A nanobody against a cupin type-2 domain-containing protein

A tryptophan on a surface loop, with several acidic residues nearby, was the most distinctive feature of the site this nanobody faced on a cupin type-2 domain-containing protein. The structures and binding effects described here may be plausible, but all were computed and none measured.

Target sequence: MSNAKDYPYATHLDVKFPGLSIVDVPALVRACTDRWYNQTLCRVNDSVVRLGVMEGEYHWHKHENDDEFFFVLEGHFIIDLEDRSIDLRPREGFVVPKGVVHCTRAPERAVILMVETAAVVPTGDA

Starting nanobody: QVQLQESGGGLVQAGGSLRLSCAASGRTSGISRMGWYRQAPGKERELVATINRGGSIYYADSVRGRFTIARDNAKNTVYLQMNSLNPEDTAVYYCNAAVDTGDRHVTGRYWGQGTQVTVSS

This is the structural model for those sequences.
């Protein structure tokens, strides 16, 4: 086993929109020039909603204690599972349950929402 | 329309090493991922290691630190270096390739015929 690769991005954990504020996704998407950029929009109870502007692929990982919901706003987002791949189009969503190993990728620029617990380790537990 | 040819299996004593190879031929341009699965007698087939086109690698916990997967893009070949083998690694090892089809109702997954790895104590 080699050292884990340096991951191509960090998840930005600061919550950008407090309660009673419009979550201005279009402005954030327009401002984003990175290939893979994951940021936190808002908190709802013990969960957060994150915004990803993504092109490329993430690493294989799993979250032992946290489900992840992915919802596509723009483009084409693929979730590789052990036995199949899930091809999500705009306005489609998918839950990866806790304990399920997966790798996410966007062959071309995609914009997605994610809902997950605030305590999640974004790079995965394993 | 992808064909996979495995090689490198065989009999080895515990603590030994083997290197498996899998060459892909046919319509290989769409391959998004290649990897290795294994199936021991009486057990379900399990993922051992996989490498994505972009270089992302996964190892099952049971092989992490002992096995290394690598891909030679020029030859469309994936290798699995298996070190510190133990009898529990005994299984038929299957190469797998996944292809993005663009049609989510069509699974583009291809399997080799398998190669036996036997680790004697």
């Amino acid at each position: 086993m080699s050292n884990a690769k340096d991951y191509p991005y960090a998840t930005h954990l600061d919550v950008k929109f407090p309660g009673l504020s419009i979550v201005d996704v279009p402005a954030l998407v327009r401002a984003c020039t990175d290939r893979w950029y994951n940021q936190t929009l808002c908190r709802v109870n013990d969960s957060v909603v994150r915004l990803g502007v993504m092109e490329g692929e993430y690493h294989w990982h799993k979250h032992e204690n946290d489900d992840e919901f992915f919802f596509v706003l723009e483009g084409h987002f693929i979730i590789d599972l052990e036995d199949r791949s899930i091809d999500l189009r705009p306005r489609e969503g998918f839950v990866v349950p806790k304990g399920v190993v997966h790798c996410t990728r966007a062959p071309e620029r995609a914009v997605i929402l994610m809902v997950e617990t605030a305590a999640v380790v974004p790079t995965g537990d394993a | 329309q992808v064909q996979l040819q495995e090689s490198g299996g065989g009999l080895v004593q515990a603590g030994g090493s083997l290197r498996l190879s899998c060459a892909a031929s046919g319509r290989t341009s769409g391959i998004s991922r290649m990897g290795w699965y294994r199936q021991a007698p009486g057990k379900e087939r399990e993922l051992v290691a996989t490498i994505n086109r972009g270089g992302s690698i996964y190892y099952a916990d049971s092989v992490r630190g002992r096995f290394t997967i690598a891909r030679d893009n020029a030859k469309n070949t994936v290798y699995l270096q298996m070190n510190s083998l133990n009898p529990e690694d005994t299984a038929v090892y299957y190469c797998n390739a996944a292809v993005d089809t663009g049609d989510r109702h069509v699974t583009g997954r291809y399997w080799g015929q398998g190669t036996q790895v036997t680790v004697s104590s």

Residues are numbered sequentially along each chain, without an antibody numbering scheme. Initially, the binder's R33, T50, N52 and Y58 surrounded that tryptophan, the target's W60, while CDR3 reached the target's D87, R89, E92 and R105. Every replacement was made in the binder, and each candidate was compared with its parent, the best design up to that point.

The first candidate was N52L/Y58H, both in CDR2. N52 had hydrogen-bonded to the target's E57 and W60, and the binder's Y58 had rested against target W60 and V101. Incorporating the pair was predicted to boost affinity, and it became the parent. L52 gave up the hydrogen bonds but extended its contact to target D80 and C103, H58 added a hydrogen bond to target E82, and the binder's R33 gained a salt bridge to D80. A closer fit around the tryptophan may have helped, though neither replacement was tested alone.

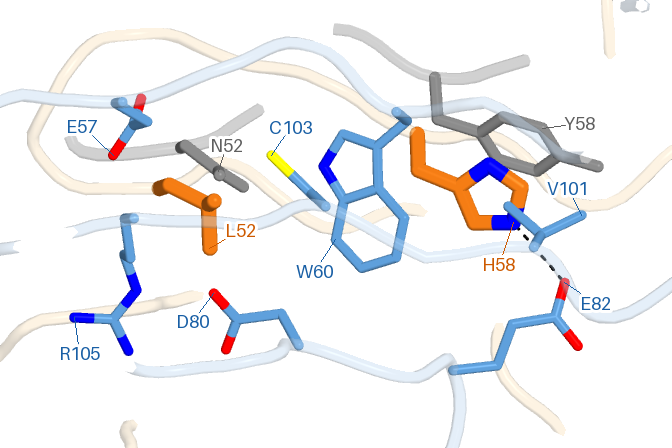
N52L/Y58H near target E57, W60, D80 and E82, with old side chains gray, new ones orange and target residues blue. These views use one predicted model apiece and draw its polar contacts as dashes; a bond that most other predictions lack is treated as absent in the text.

Next came S56I/H58F/G102K. S56 had hydrogen-bonded to target E57 and Y58, H58 to target E82, and the backbone of G102, in CDR3, to target R89. This variant lost much of its predicted affinity and could not be placed reliably on the target. Two hydrogen-bonding side chains were gone and a lysine had been put near an arginine, any of which could have mattered.

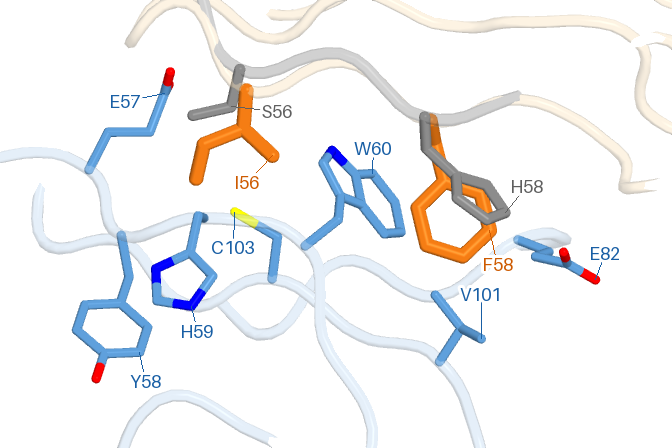
S56I and H58F laid onto the parent's pose, near target E57, Y58, W60 and E82.

H58L/R104N replaced the histidine beside target W60, E82 and V101, and a CDR3 arginine salt-bridged to target E92. The modelled interaction suffered badly, with no dependable binding mode. Leucine cannot hydrogen-bond through its side chain and asparagine has no charge, so two polar anchors were probably lost together.

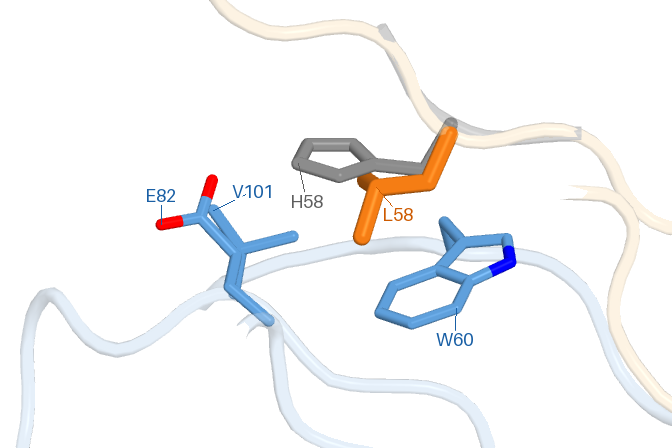
H58L laid onto the parent's pose, near target W60, E82 and V101.

L52W changed only the leucine lying against target E57, W60, D80 and C103. Incorporating it was expected to reduce affinity sharply, and the binder's position became uncertain. A second indole was probably too bulky for the space beside W60.

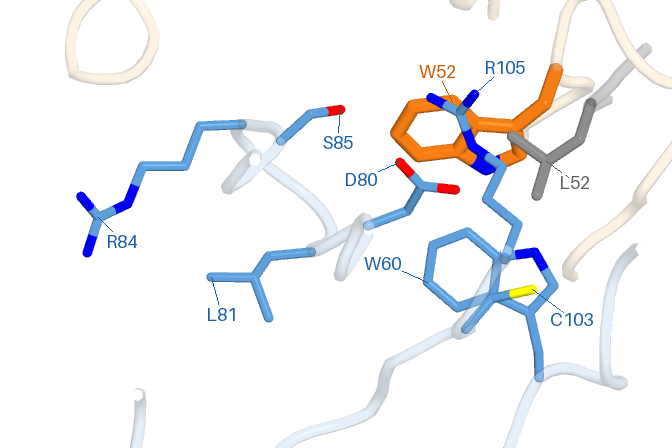
L52W near target W60, D80, C103 and R105.

In R33D/I57L, the CDR1 arginine had lain against target W60, paired with D80 and hydrogen-bonded to the backbone of L81 and E82; the binder's I57 had only grazed W60. The variant lost a great deal of computed affinity and had no trustworthy pose. Aspartate facing an acidic loop was the likelier culprit.

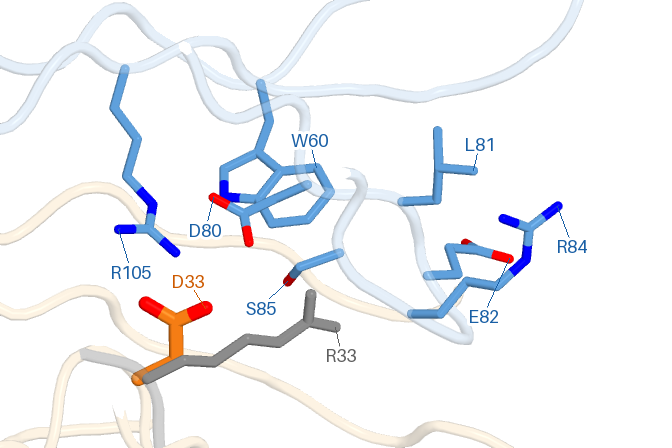
R33D laid onto the parent's pose, near target W60, D80, L81 and E82.

T50R/L52Y/D100Q altered two binder residues touching target W60, along with the CDR3 aspartate paired with target R105. The predicted interaction suffered severely, and no clear complex emerged. Crowding at the tryptophan and loss of the salt bridge were both plausible causes.

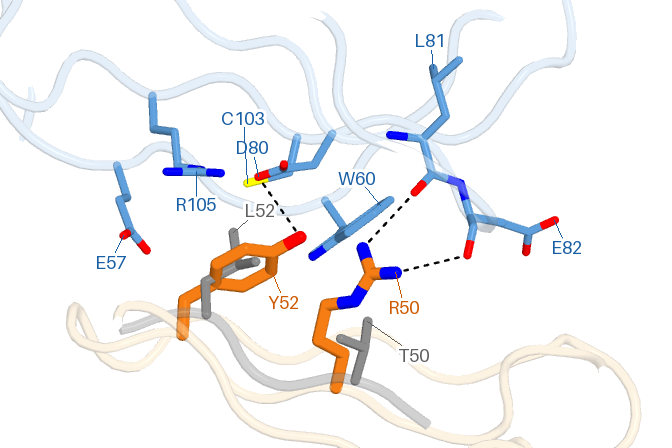
T50R and L52Y near target E57, W60, D80 and R105.

L52V shortened the leucine between target E57, W60, D80 and C103. Incorporating it was predicted to reduce affinity greatly, leaving the pose unresolved. Since tryptophan had also fared poorly, shape seemed to matter more than hydrophobicity: valine branches close to the backbone and lacks the reach of leucine or the original asparagine.

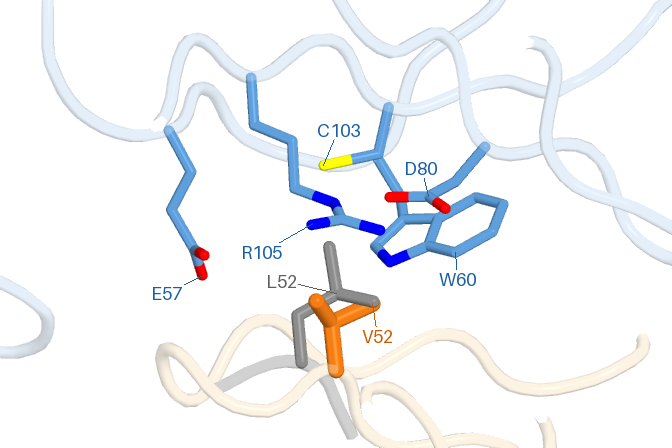
L52V near target E57, W60, D80 and C103.

H58Y/R109N restored tyrosine where histidine had met target W60, E82 and V101, and replaced a CDR3 arginine that brushed target D83 and R84. The variant lost substantial predicted affinity. Yet the tyrosine made the same contacts as histidine, including the E82 hydrogen bond. N109 made no lasting contact and the binder's S56 no longer leaned on target E57, but these small differences did not explain so large a drop.

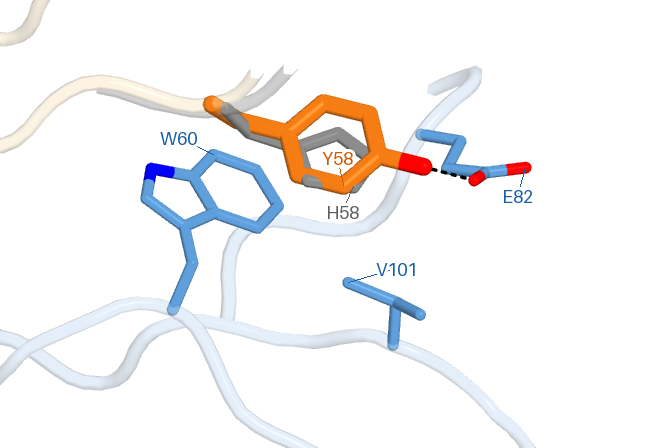
H58Y near target W60, E82 and V101.

R53N/G54H/G55T rewrote the CDR2 turn, where R53 had skimmed target E57 and both glycines had hydrogen-bonded to it through their backbones. The computed interaction suffered heavily, with no reliable placement. Glycine permits backbone angles that other residues resist, so the turn may have lost its shape.

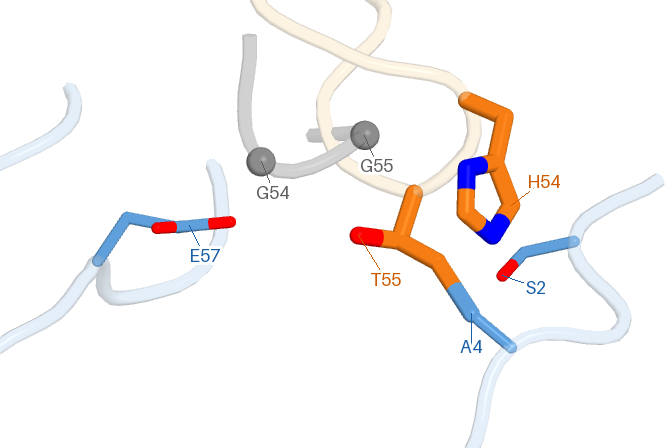
G54H and G55T near target S2, A4 and E57.

R53F/H58K replaced that same lightly engaged arginine and the histidine next to target W60 and E82. Incorporating both was expected to reduce affinity steeply, and no convincing pose was found. Lysine might have suited E82 in charge, but it has no ring to set against W60; the phenylalanine could also have contributed.

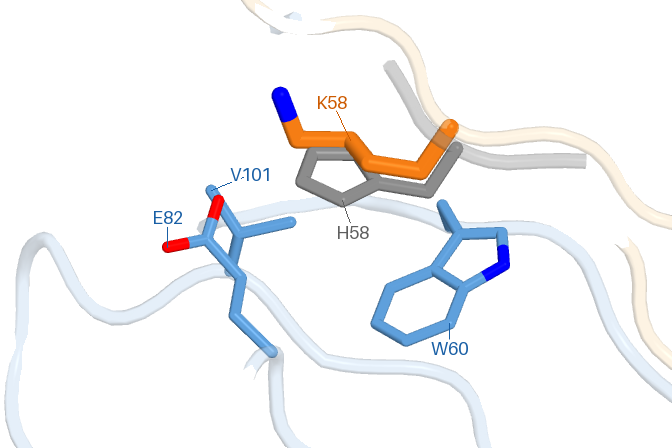
H58K near target W60, E82 and V101.

A98F enlarged a CDR3 alanine that had made no sustained contact with the target. The variant gained predicted affinity and became the parent. F98 settled against target D83 and R84, the binder's R104 formed a backbone hydrogen bond with target D87, and its H105 met target I86, although the R33 salt bridge to target D80 lapsed. The ring probably filled unused space and drew CDR3 against the neighbouring strand.

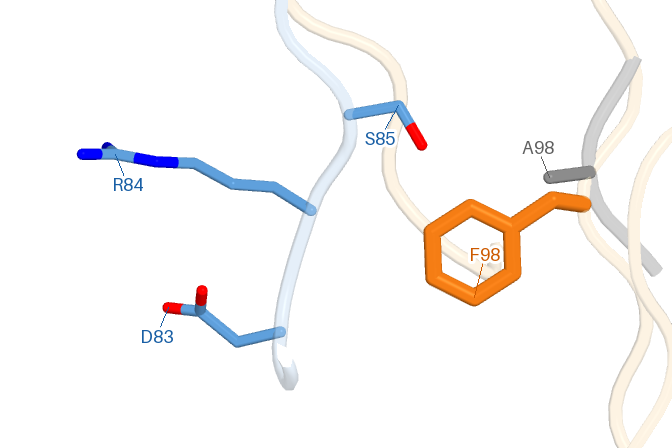
A98F near target D83, R84 and S85.

R33K kept the charge of an arginine that had lain against target W60 and bonded to the backbone of L81 and E82. The modelled interaction suffered greatly. K33 reached target D80, L81 and S85 but missed W60 and E82, while the binder's L52 also left W60 and its R104 lost the bond to target D87. Charge alone seemed insufficient without arginine's flat, multiply hydrogen-bonding tip.

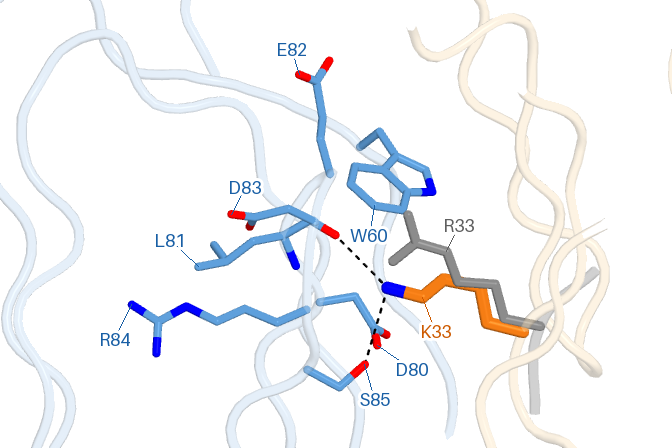
R33K near target W60, D80, L81, E82 and S85.

L52Y/F98D changed the leucine beside target W60 and the phenylalanine against target D83 and R84. Incorporating them was predicted to reduce affinity drastically, with no settled pose. Tyrosine may have crowded the site, and aspartate both removed the ring and brought negative charge near D83.

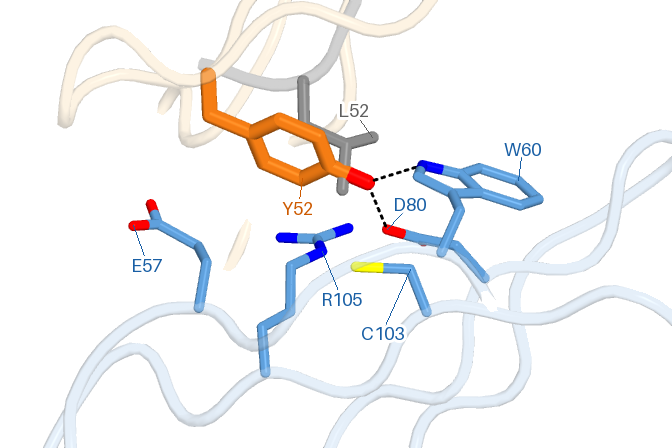
L52Y near target E57, W60, D80 and C103.

S56R/I57V/R104S replaced the serine bonded to target E57 and Y58, the isoleucine grazing target W60, and the arginine linked to target D87 and E92. The variant lost most of its predicted appeal as a binder and could not be positioned with confidence. Extra bulk at 56 or the missing E92 salt bridge could have been responsible.

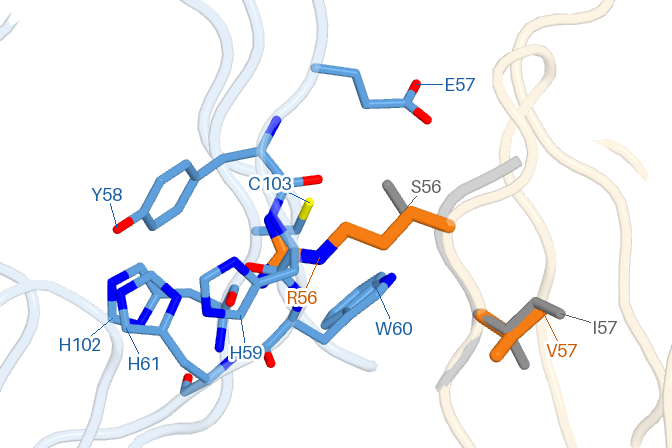
S56R and I57V laid onto the parent's pose, near target E57, Y58, H59 and W60.

S32D/L52H altered a CDR1 serine in slight contact with target R105, and the leucine beside target W60 and D80. The predicted interaction suffered markedly, and the pose was indeterminate. Aspartate might have complemented R105, but any benefit could have been hidden by a poorly fitting ring at 52.

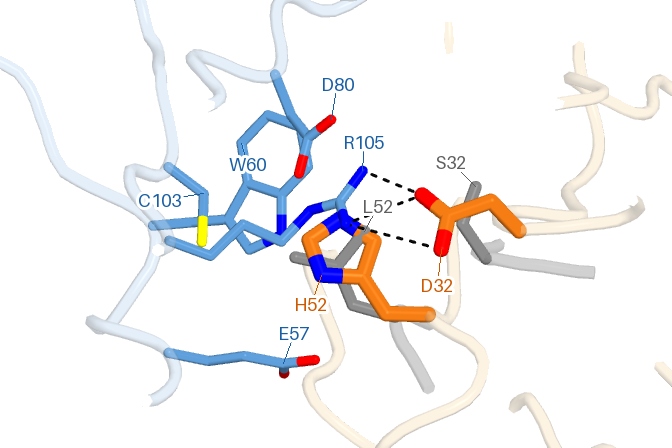
S32D and L52H near target E57, W60, D80 and R105.

S29F/S56V/T101S combined replacements in all three CDRs. Only S56 had held steady contacts, with target E57 and Y58. Incorporating the three was predicted to boost affinity, making this the parent. V56 rested on E57 without the serine's hydrogen bonds, the S101 backbone bonded to target R89, and F29 stayed clear of the target. The binder's R33 regained target D80 and its S32 bonded to target R105, while L52 drew away from target W60, D80 and C103. The interface seemed to have resettled, with no single replacement clearly responsible.

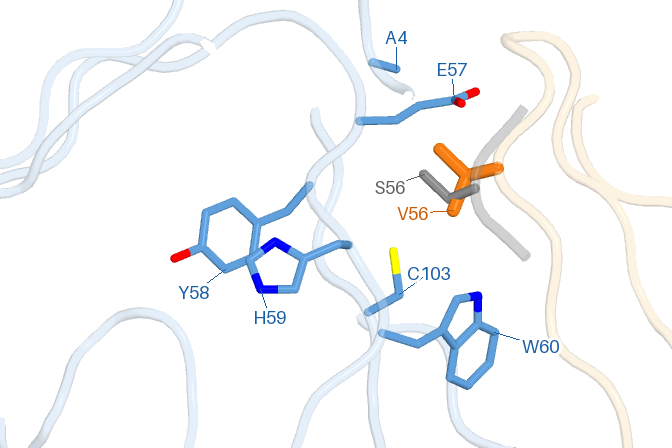
S56V near target E57, Y58, H59 and W60.

R33E/G54A/I57Y replaced the arginine engaging target W60, D80, L81, E82 and S85, a glycine bonded to target E57, and the isoleucine at the edge of W60. The variant lost much computed affinity and lacked a credible pose. As with R33D, repulsion from the acidic loop was a likely cause, though again not an isolated one.

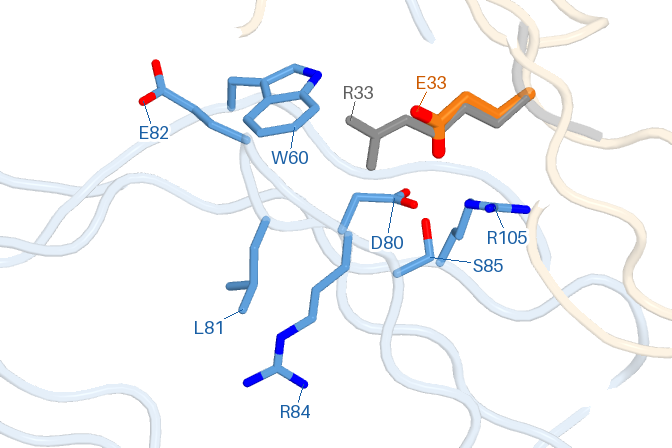
R33E laid onto the parent's pose, near target W60, D80, L81 and E82.

V56Y enlarged the valine resting on target E57. The modelled interaction suffered considerably. Tyrosine touched more of the target, namely Y7, E57, Y58 and H59, but the binder's L52 lost target R105, and its S101 and R104 lost hydrogen bonds to target R89 and D87. The ring may have levered the binder away from more valuable contacts.

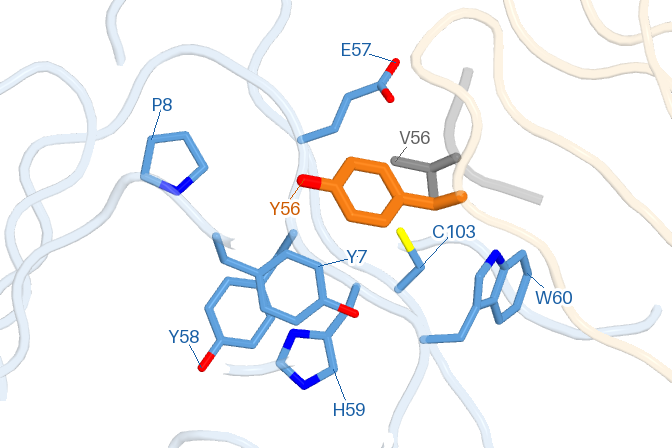
V56Y near target Y7, E57, Y58 and H59.

The best design overall carried S29F/N52L/S56V/Y58H/A98F/T101S. It was predicted to bind far better than the starting nanobody, through a confidently modelled interface.

Final nanobody: QVQLQESGGGLVQAGGSLRLSCAASGRTFGISRMGWYRQAPGKERELVATILRGGVIHYADSVRGRFTIARDNAKNTVYLQMNSLNPEDTAVYYCNAFVDSGDRHVTGRYWGQGTQVTVSS

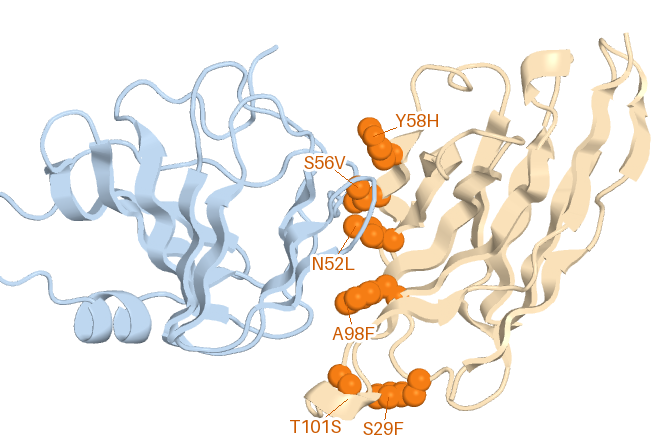
The final complex, with the target pale blue, the binder pale orange and side chains differing from the start as orange spheres.

Against this target, the predictions favored arginine at binder position 33, lying on target W60 and bonding to the loop around D80 to E82; even lysine was a poor substitute. In CDR2 they favored leucine at 52, a compact residue such as valine at 56, and a phenylalanine at 98 in CDR3 to meet the target's D83 to S85 stretch. Supported only by combined replacements were T50 and H58 beside W60, the glycines at 54 and 55 near target E57, and the salt bridges from D100 to target R105 and from R104 to target D87 and E92. The predictions argued against acidic residues at 33, rings or valine at 52, and bulk at 56 that adds local contact at the expense of CDR3's hold.